Mutating an antibody Fv against a secretion system sorting domain protein

The target is a secretion system C-terminal sorting domain-containing protein from the Bacteroidota/Chlorobiota group: MKKLFFFICLLSLSSVSFSQKKESNKNFEVYPNPAIDYLNIKFDGKSNIMNKSFSVHSLIGNKVDITTENLSENTIRISLRDLNSGFYFLSLTDKSTERREIVKFLKIN

The starting heavy (HC) and light (LC) chains, each numbered sequentially: VH: QVQLVQSGAEVKKPGASVKVSCKASGYTFTRYAIHWVRQAPGQGLEWMGYIYTLQDEIKYNEKFKGKATMTSDTSASTAYMELSSLRSDDTAVYYCARDNRTSQSLDYWGQGTTVTVSS VL: DIVMTQSPSTLSASVGDRVTITCKASQSIALFLAWYQQKPGKAPKLLISDDNKLASGVPSRFSGSGSGTEFTLTISSLQPDDFATYFCQQGVQDPLTFGQGTKLEIK

In silico complex, binder last:
């Protein structure tokens, strides 16, 4: 009985763990959101940030001018000082794979 | 030539499971995500999720978590989707489709696999 | 979830007609919209990505326009091969979502 109950619990935990492990997160983070003067993009330690390109789009799809700086070997900062308050889309492309990711963020103040 | 070839039609009873295969050719399998999309009879298209082996990434539509399990065999360039605890409303055509890496669109599609669940 | 709503649901037209199909998103998707064509018993075929970029091999009579929440697919001169169901799809937010479809029928 204890082994059977333990096996059932392990199967339940395995199902939950399996779903969480199989549904992996993206290999980057975007913060803060909402943002005031800047937006950071932090990549996991396996990523080469020199292979990344970025664009920011307004709600109507216009590409807005941005400047970037490298904060560390895995973190890039986008300046938002010249942007009006509102929602924007960050388009992130890995140059080596050509894969694009899109992240919505809110600029305040 | 990019091609996605799916396994044949399946007829199942309620409570059974089914595993649909999607064999890719004509491109580097690991560099593109494979999405799964279903279409119930006379209905529109419903996104189920994707698997992307290059980044070890899998995403499910929340609606299909626990119903669908997506896997792949890189050595066979094949993606799989298993549907468990089948119900009559799981009757649909199931498509695999390749992610267009430069946009969030699906540029090549398999022929579809009809899954019929009848009591 | 971002709801994609197409209009009309069914459209009757003749060869040579100019046809427009509208897709409305429940929130802004900027320009990140795709259009698909599906014929009976066949898989969907990508026509347009990123609002107005034609996919390879798609005839130039197909065009896309719009931004934000409202998008239009236009066929400038309808051909017999164009009778199908058309779907829009947003690409900004999981789950990816499709419009309910517009059936284009011969008159």

All structures and outcomes here are computed, and none has been confirmed by experiment.

The variant with HC Ile58Glu, Arg101Asp and Thr102Lys plus LC Asp50Gln is predicted to lose a great deal of affinity. Originally, HC Arg101 forms a salt bridge with target Glu98, and LC Asp50 with target Arg100. Removing both pairs and putting an acid near Glu98 plausibly hurts, but the variant cannot be placed reliably.

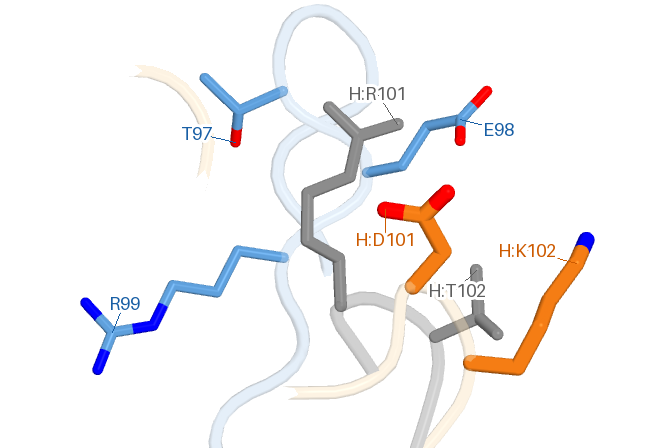
HC Arg101Asp and Thr102Lys laid onto the earlier pose by target Thr97, Glu98 and Arg99, with old side chains gray, new ones orange and the target blue. Throughout, dashed lines are the polar contacts of just the one model drawn; a bond that most other predictions lack is treated as absent in the text.

With HC Tyr52Phe, Ile58Leu and Arg101Lys, the Fv is modelled as about an equally effective binder. The phenylalanine still rests against target Arg99, the leucine keeps the backbone hydrogen bonds to target Ser24, and the lysine preserves the salt bridge to target Glu98. The starting sequence remains the working design.

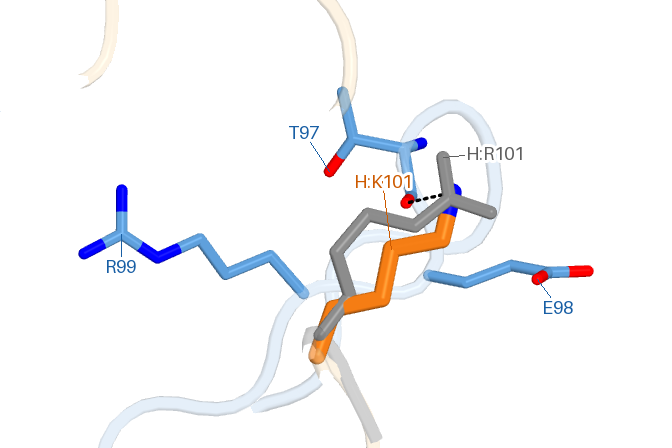
HC Arg101Lys beside target Thr97, Glu98 and Arg99.

The computed outcome of HC Arg101Pro, Ser103Thr and Gln104Lys with LC Leu31Val is a large improvement. Proline gives up the salt bridge to target Glu98 but keeps the backbone hydrogen bond to target Arg100. HC Thr102 gains hydrogen bonds to the Glu98 backbone, and HC Asp99 replaces HC Glu57 as the salt-bridge partner of target Arg99. Proline may stiffen CDR-H3 in a shape that fits this target strand, though no single mutation can take the credit. All four enter the working design.

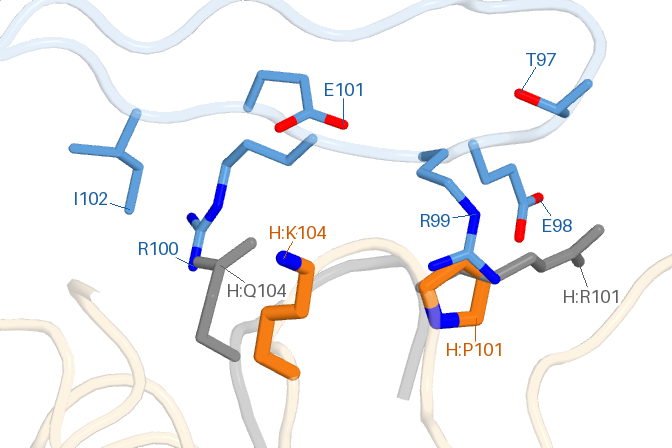
HC Arg101Pro and Gln104Lys along target Thr97 through Ile102.

Combining HC Asp56Asn and Asp99Tyr with LC Gln27Arg seems to hurt predicted binding badly. Two of the replaced residues only graze the target, but the tyrosine removes the charge paired with target Arg99 and adds bulk. That makes it a suspect, although no dependable pose emerges.

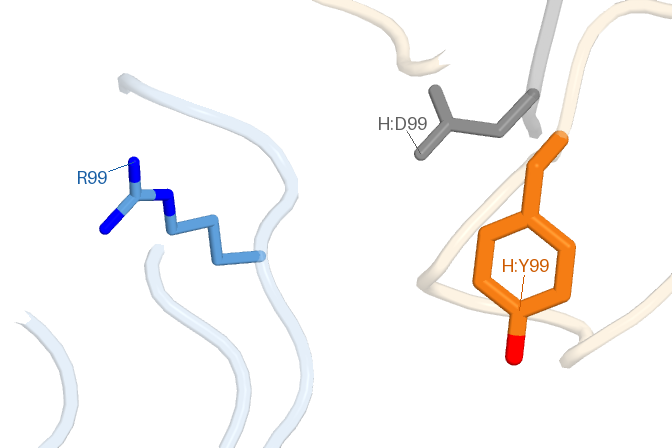
HC Asp99Tyr beside target Arg99.

With HC Asp56Glu and Glu57Leu plus LC Ser28Phe, affinity is expected to fall sharply. The small LC serine hydrogen bonds to the backbone of target Leu59, whereas phenylalanine just lies against Leu59 and Ile60. The pose shifts, HC Arg31 loses its bond to target Ser96, and neither new HC residue holds a contact.

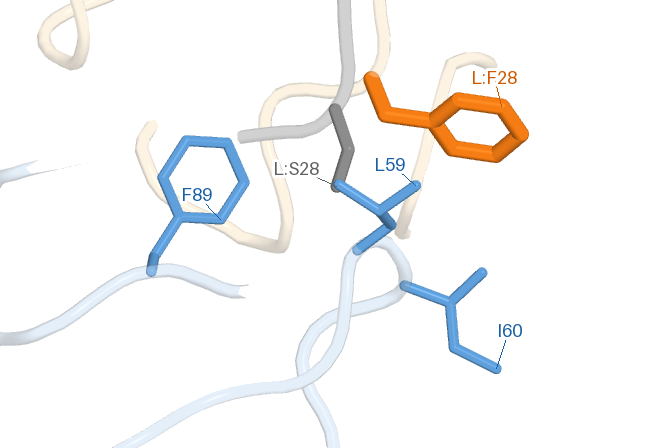
LC Ser28Phe near target Leu59, Ile60 and Phe89.

Introduced together, HC Glu57Asp and LC Ala30Leu are a predicted setback. The leucine keeps alanine's contact with target Phe89 and also reaches Leu59, but HC Pro101 and Thr102 lose contacts with target Glu98. Extra packing in one loop may come at another's expense.

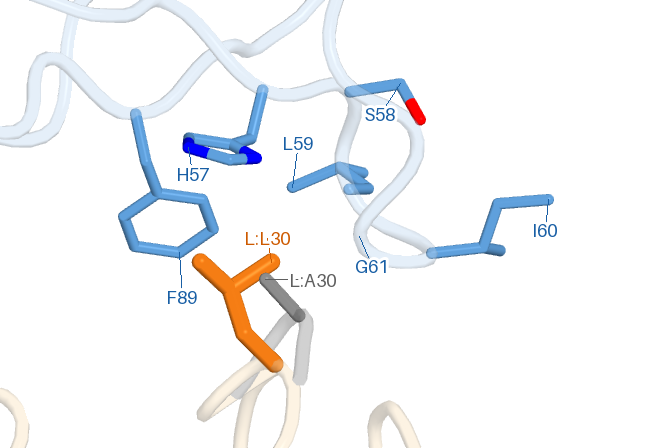
LC Ala30Leu near target His57 through Gly61 and Phe89.

The variant carrying HC Asp99Glu and Thr102Arg with LC Ile29Ala is predicted to lose much of its affinity. The salt bridge from HC position 99 disappears, and threonine's hydrogen bonds give way to an arginine close to the similarly charged target Arg100. The LC also loses contacts with target Phe89 and His57.

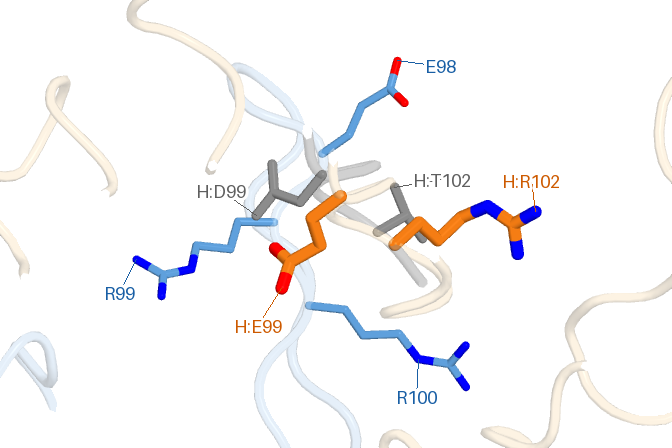
HC Thr102Arg and Asp99Glu by target Glu98, Arg99 and Arg100.

Joined instead by HC Gln55Lys, HC Asp99Glu and Thr102Arg give a weaker modelled binder. Here the glutamate keeps the bridge to target Arg99 and the arginine forms one with target Glu98, while the lysine brushes target Asp94 and Thr97. Threonine's bonds to the Glu98 backbone are again missing, which suggests that added charge pairs do not replace them.

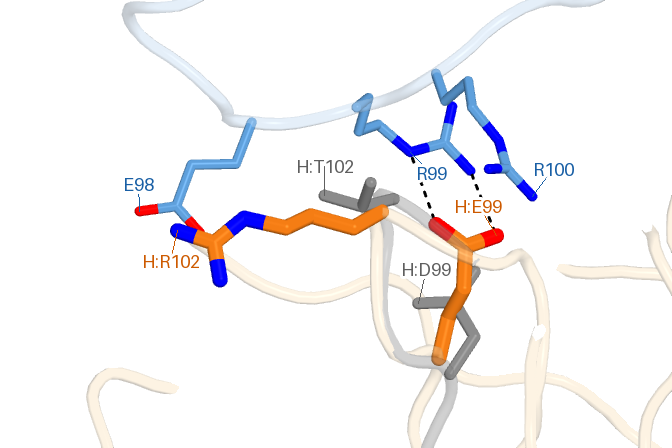
Target Glu98, Arg99 and Arg100 with HC Thr102Arg and Asp99Glu.

The predicted result of HC Thr102Phe with LC Phe32Met is a large loss. The first removes a hydroxyl beside the target strand, and the second removes a ring seated against target His57, Arg100 and Ile102. Either could be responsible, and the new pose is too uncertain to interpret.

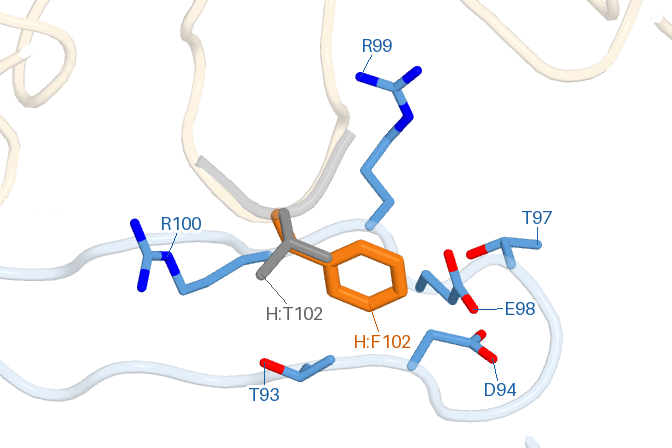
HC Thr102Phe laid onto the earlier pose near target Thr97 through Arg100.

LC Gly91Leu with Gln93Glu seems to help predicted binding. LC position 91 only skims target Ile102 before and after, and position 93 has no lasting contact, so the contacts do not explain the gain. Both mutations join the working design.

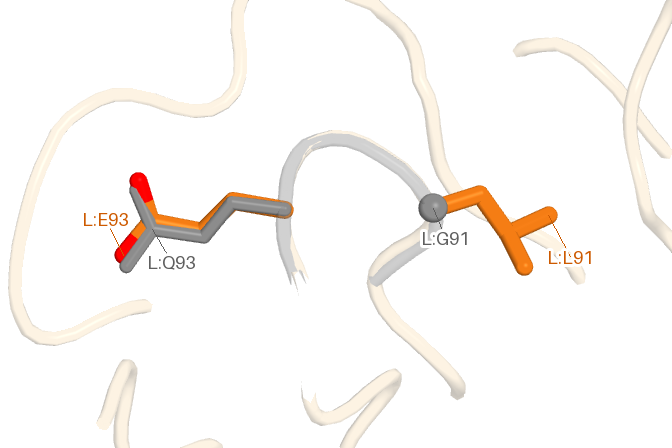
LC Gly91Leu and Gln93Glu, with no target residue close enough to draw.

With HC Asp107Glu plus LC Ile29Ala and Asp51Thr, affinity is expected to increase. None of the new residues steadily touches the target, and LC Val92 loses its packing against target Ile102, so the contacts again offer no explanation. All three are carried forward, including LC Ile29Ala, which fared poorly in different company.

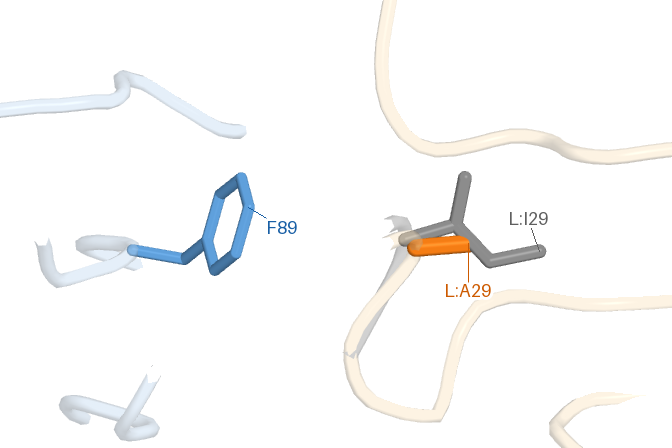
LC Ile29Ala near target Phe89.

In this working design, HC Tyr50Asp with LC Phe32Ile and Asp50Glu is a major predicted setback. The tyrosine both packs against and hydrogen bonds to target Arg99, while aspartate does neither despite its complementary charge. The isoleucine loses target His57, although the glutamate keeps the bridge to target Arg100. HC Thr102 also loses backbone bonds. The two rings may supply reach and surface that smaller residues lack.

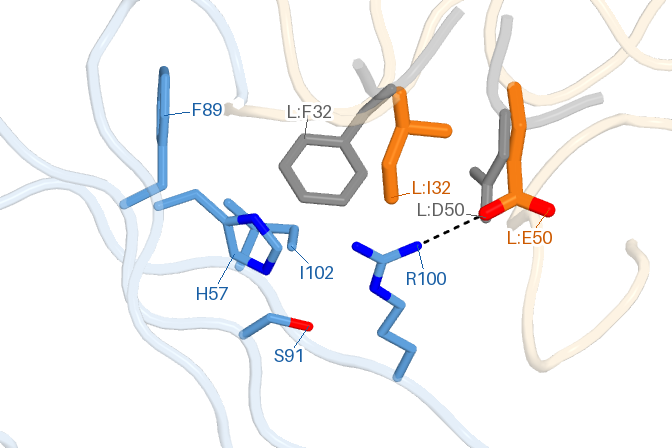
LC Phe32Ile and Asp50Glu near target His57, Arg100 and Ile102.

The HC Tyr52Phe and Gln55Ser variant is predicted to lose affinity. Phenylalanine maintains the packing against target Arg99, but serine loses glutamine's backbone hydrogen bond to target Asn25. Since Tyr52Phe appeared earlier in a neutral variant, the serine is the likelier cause.

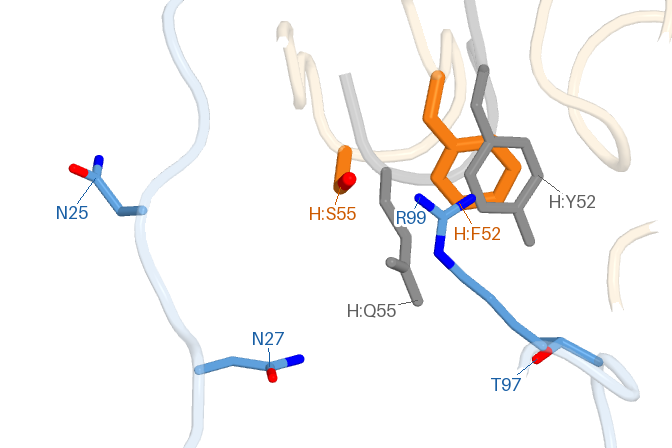
HC Tyr52Phe and Gln55Ser near target Asn25, Asn27, Thr97 and Arg99.

HC Lys59Met with LC Val31His and Val92Leu makes a far weaker binder in the prediction. Methionine touches target Glu23 but cannot donate lysine's hydrogen bond to its backbone. Histidine gives up valine's fit against target His57 and Gly61. The leucine's added contact with target Ile102 and new CDR-H2 contacts apparently fail to compensate.

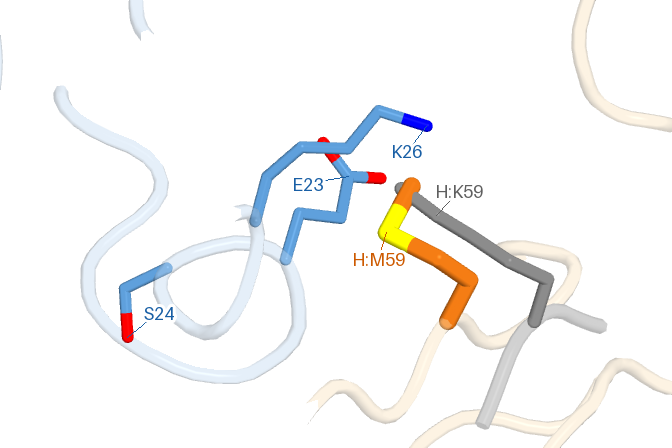
HC Lys59Met near target Glu23, Ser24 and Lys26.

For HC Tyr52Gln and Lys59Arg, the computed outcome is a loss. Glutamine still lies against target Arg99, though without a ring. Arginine trades the bond to target Glu23 for a salt bridge with target Glu101, and sits near target Lys26, where repulsion may offset the new pairing.

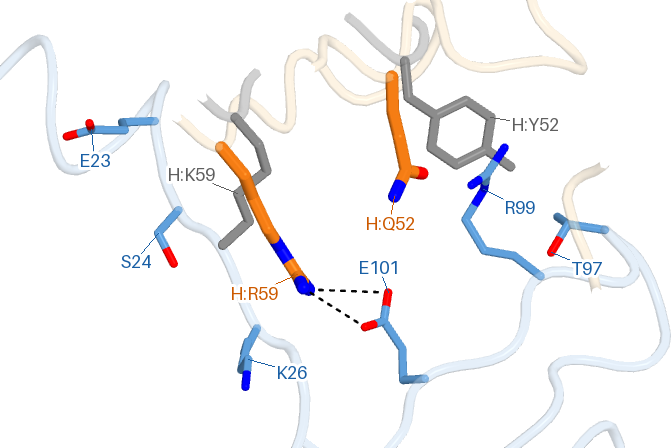
HC Lys59Arg and Tyr52Gln near target Glu23, Lys26, Arg99 and Glu101.

LC Ser28Arg with Leu91Phe appears to hurt modelled binding severely. The serine fits against target Leu59 and Phe89, and the leucine lies at the edge of target Ile102. Both replacements are larger, so crowding is plausible, but there is no trustworthy pose to confirm it.

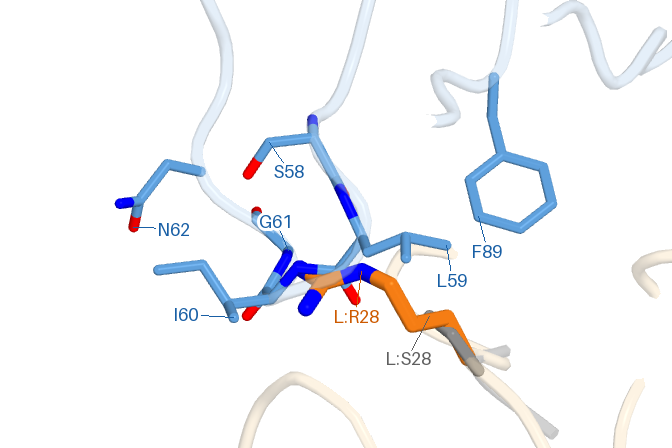
LC Ser28Arg laid onto the earlier pose near target Ser58 through Asn62 and Phe89.

With HC Gln55Glu, Pro101Arg and Thr102Arg, affinity is expected to drop steeply. The glutamate keeps the backbone bond to target Asn25. HC Arg101 recovers its bridge to target Glu98 but loses the backbone bond to target Arg100, while HC Arg102 keeps its own backbone bonds yet brings positive charge close to Arg100. A salt bridge to Glu98 again seems a poor trade.

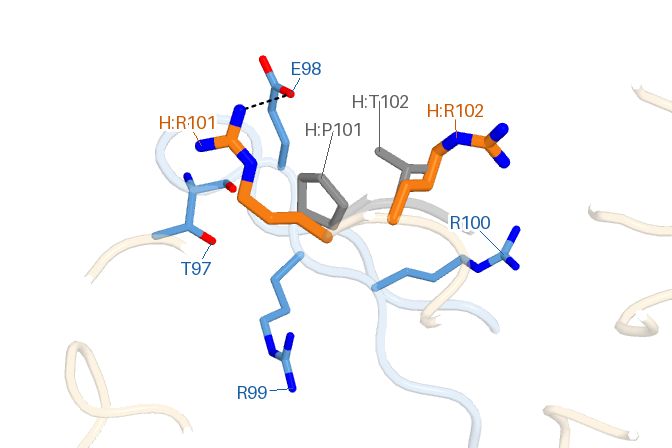
HC Pro101Arg and Thr102Arg along target Thr97 through Arg100.

The best design overall, predicted to bind far better than the start, carries HC Arg101Pro, Ser103Thr, Gln104Lys and Asp107Glu with LC Ile29Ala, Leu31Val, Asp51Thr, Gly91Leu and Gln93Glu: VH: QVQLVQSGAEVKKPGASVKVSCKASGYTFTRYAIHWVRQAPGQGLEWMGYIYTLQDEIKYNEKFKGKATMTSDTSASTAYMELSSLRSDDTAVYYCARDNPTTKSLEYWGQGTTVTVSS VL: DIVMTQSPSTLSASVGDRVTITCKASQSAAVFLAWYQQKPGKAPKLLISDTNKLASGVPSRFSGSGSGTEFTLTISSLQPDDFATYFCQQLVEDPLTFGQGTKLEIK

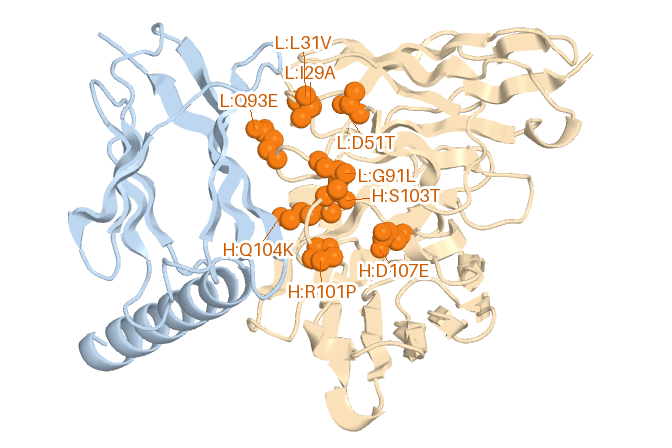
The final complex, with the target pale blue, the binder pale orange and side chains that differ from the start as orange spheres.

The predictions favor a binder that pairs with the backbone of target Glu98 through Arg100, using proline at HC 101 and threonine at HC 102. Around that strand, they favor aromatics at HC 50 and 52 against target Arg99, an acid at LC 50 for target Arg100, and lysine at HC 104 for target Glu101. Target Arg99 also takes an acidic partner, HC Asp99 in an earlier working design and HC Glu57 in the final one.

On the target patch around His57, Leu59 and Phe89, the preferred LC residues are a small hydrogen-bonding serine at 28, compact alanine and valine at 30 and 31, and phenylalanine at 32. HC Gln55 and Lys59 hold the target backbone at Asn25 and Glu23.

The predictions disfavor bulk at LC 28, 30 and 31, large or positive side chains at HC 102, and removal of the interface rings. Because the mutations came in groups, each preference is an inference, and some gains arise from residues with little direct contact.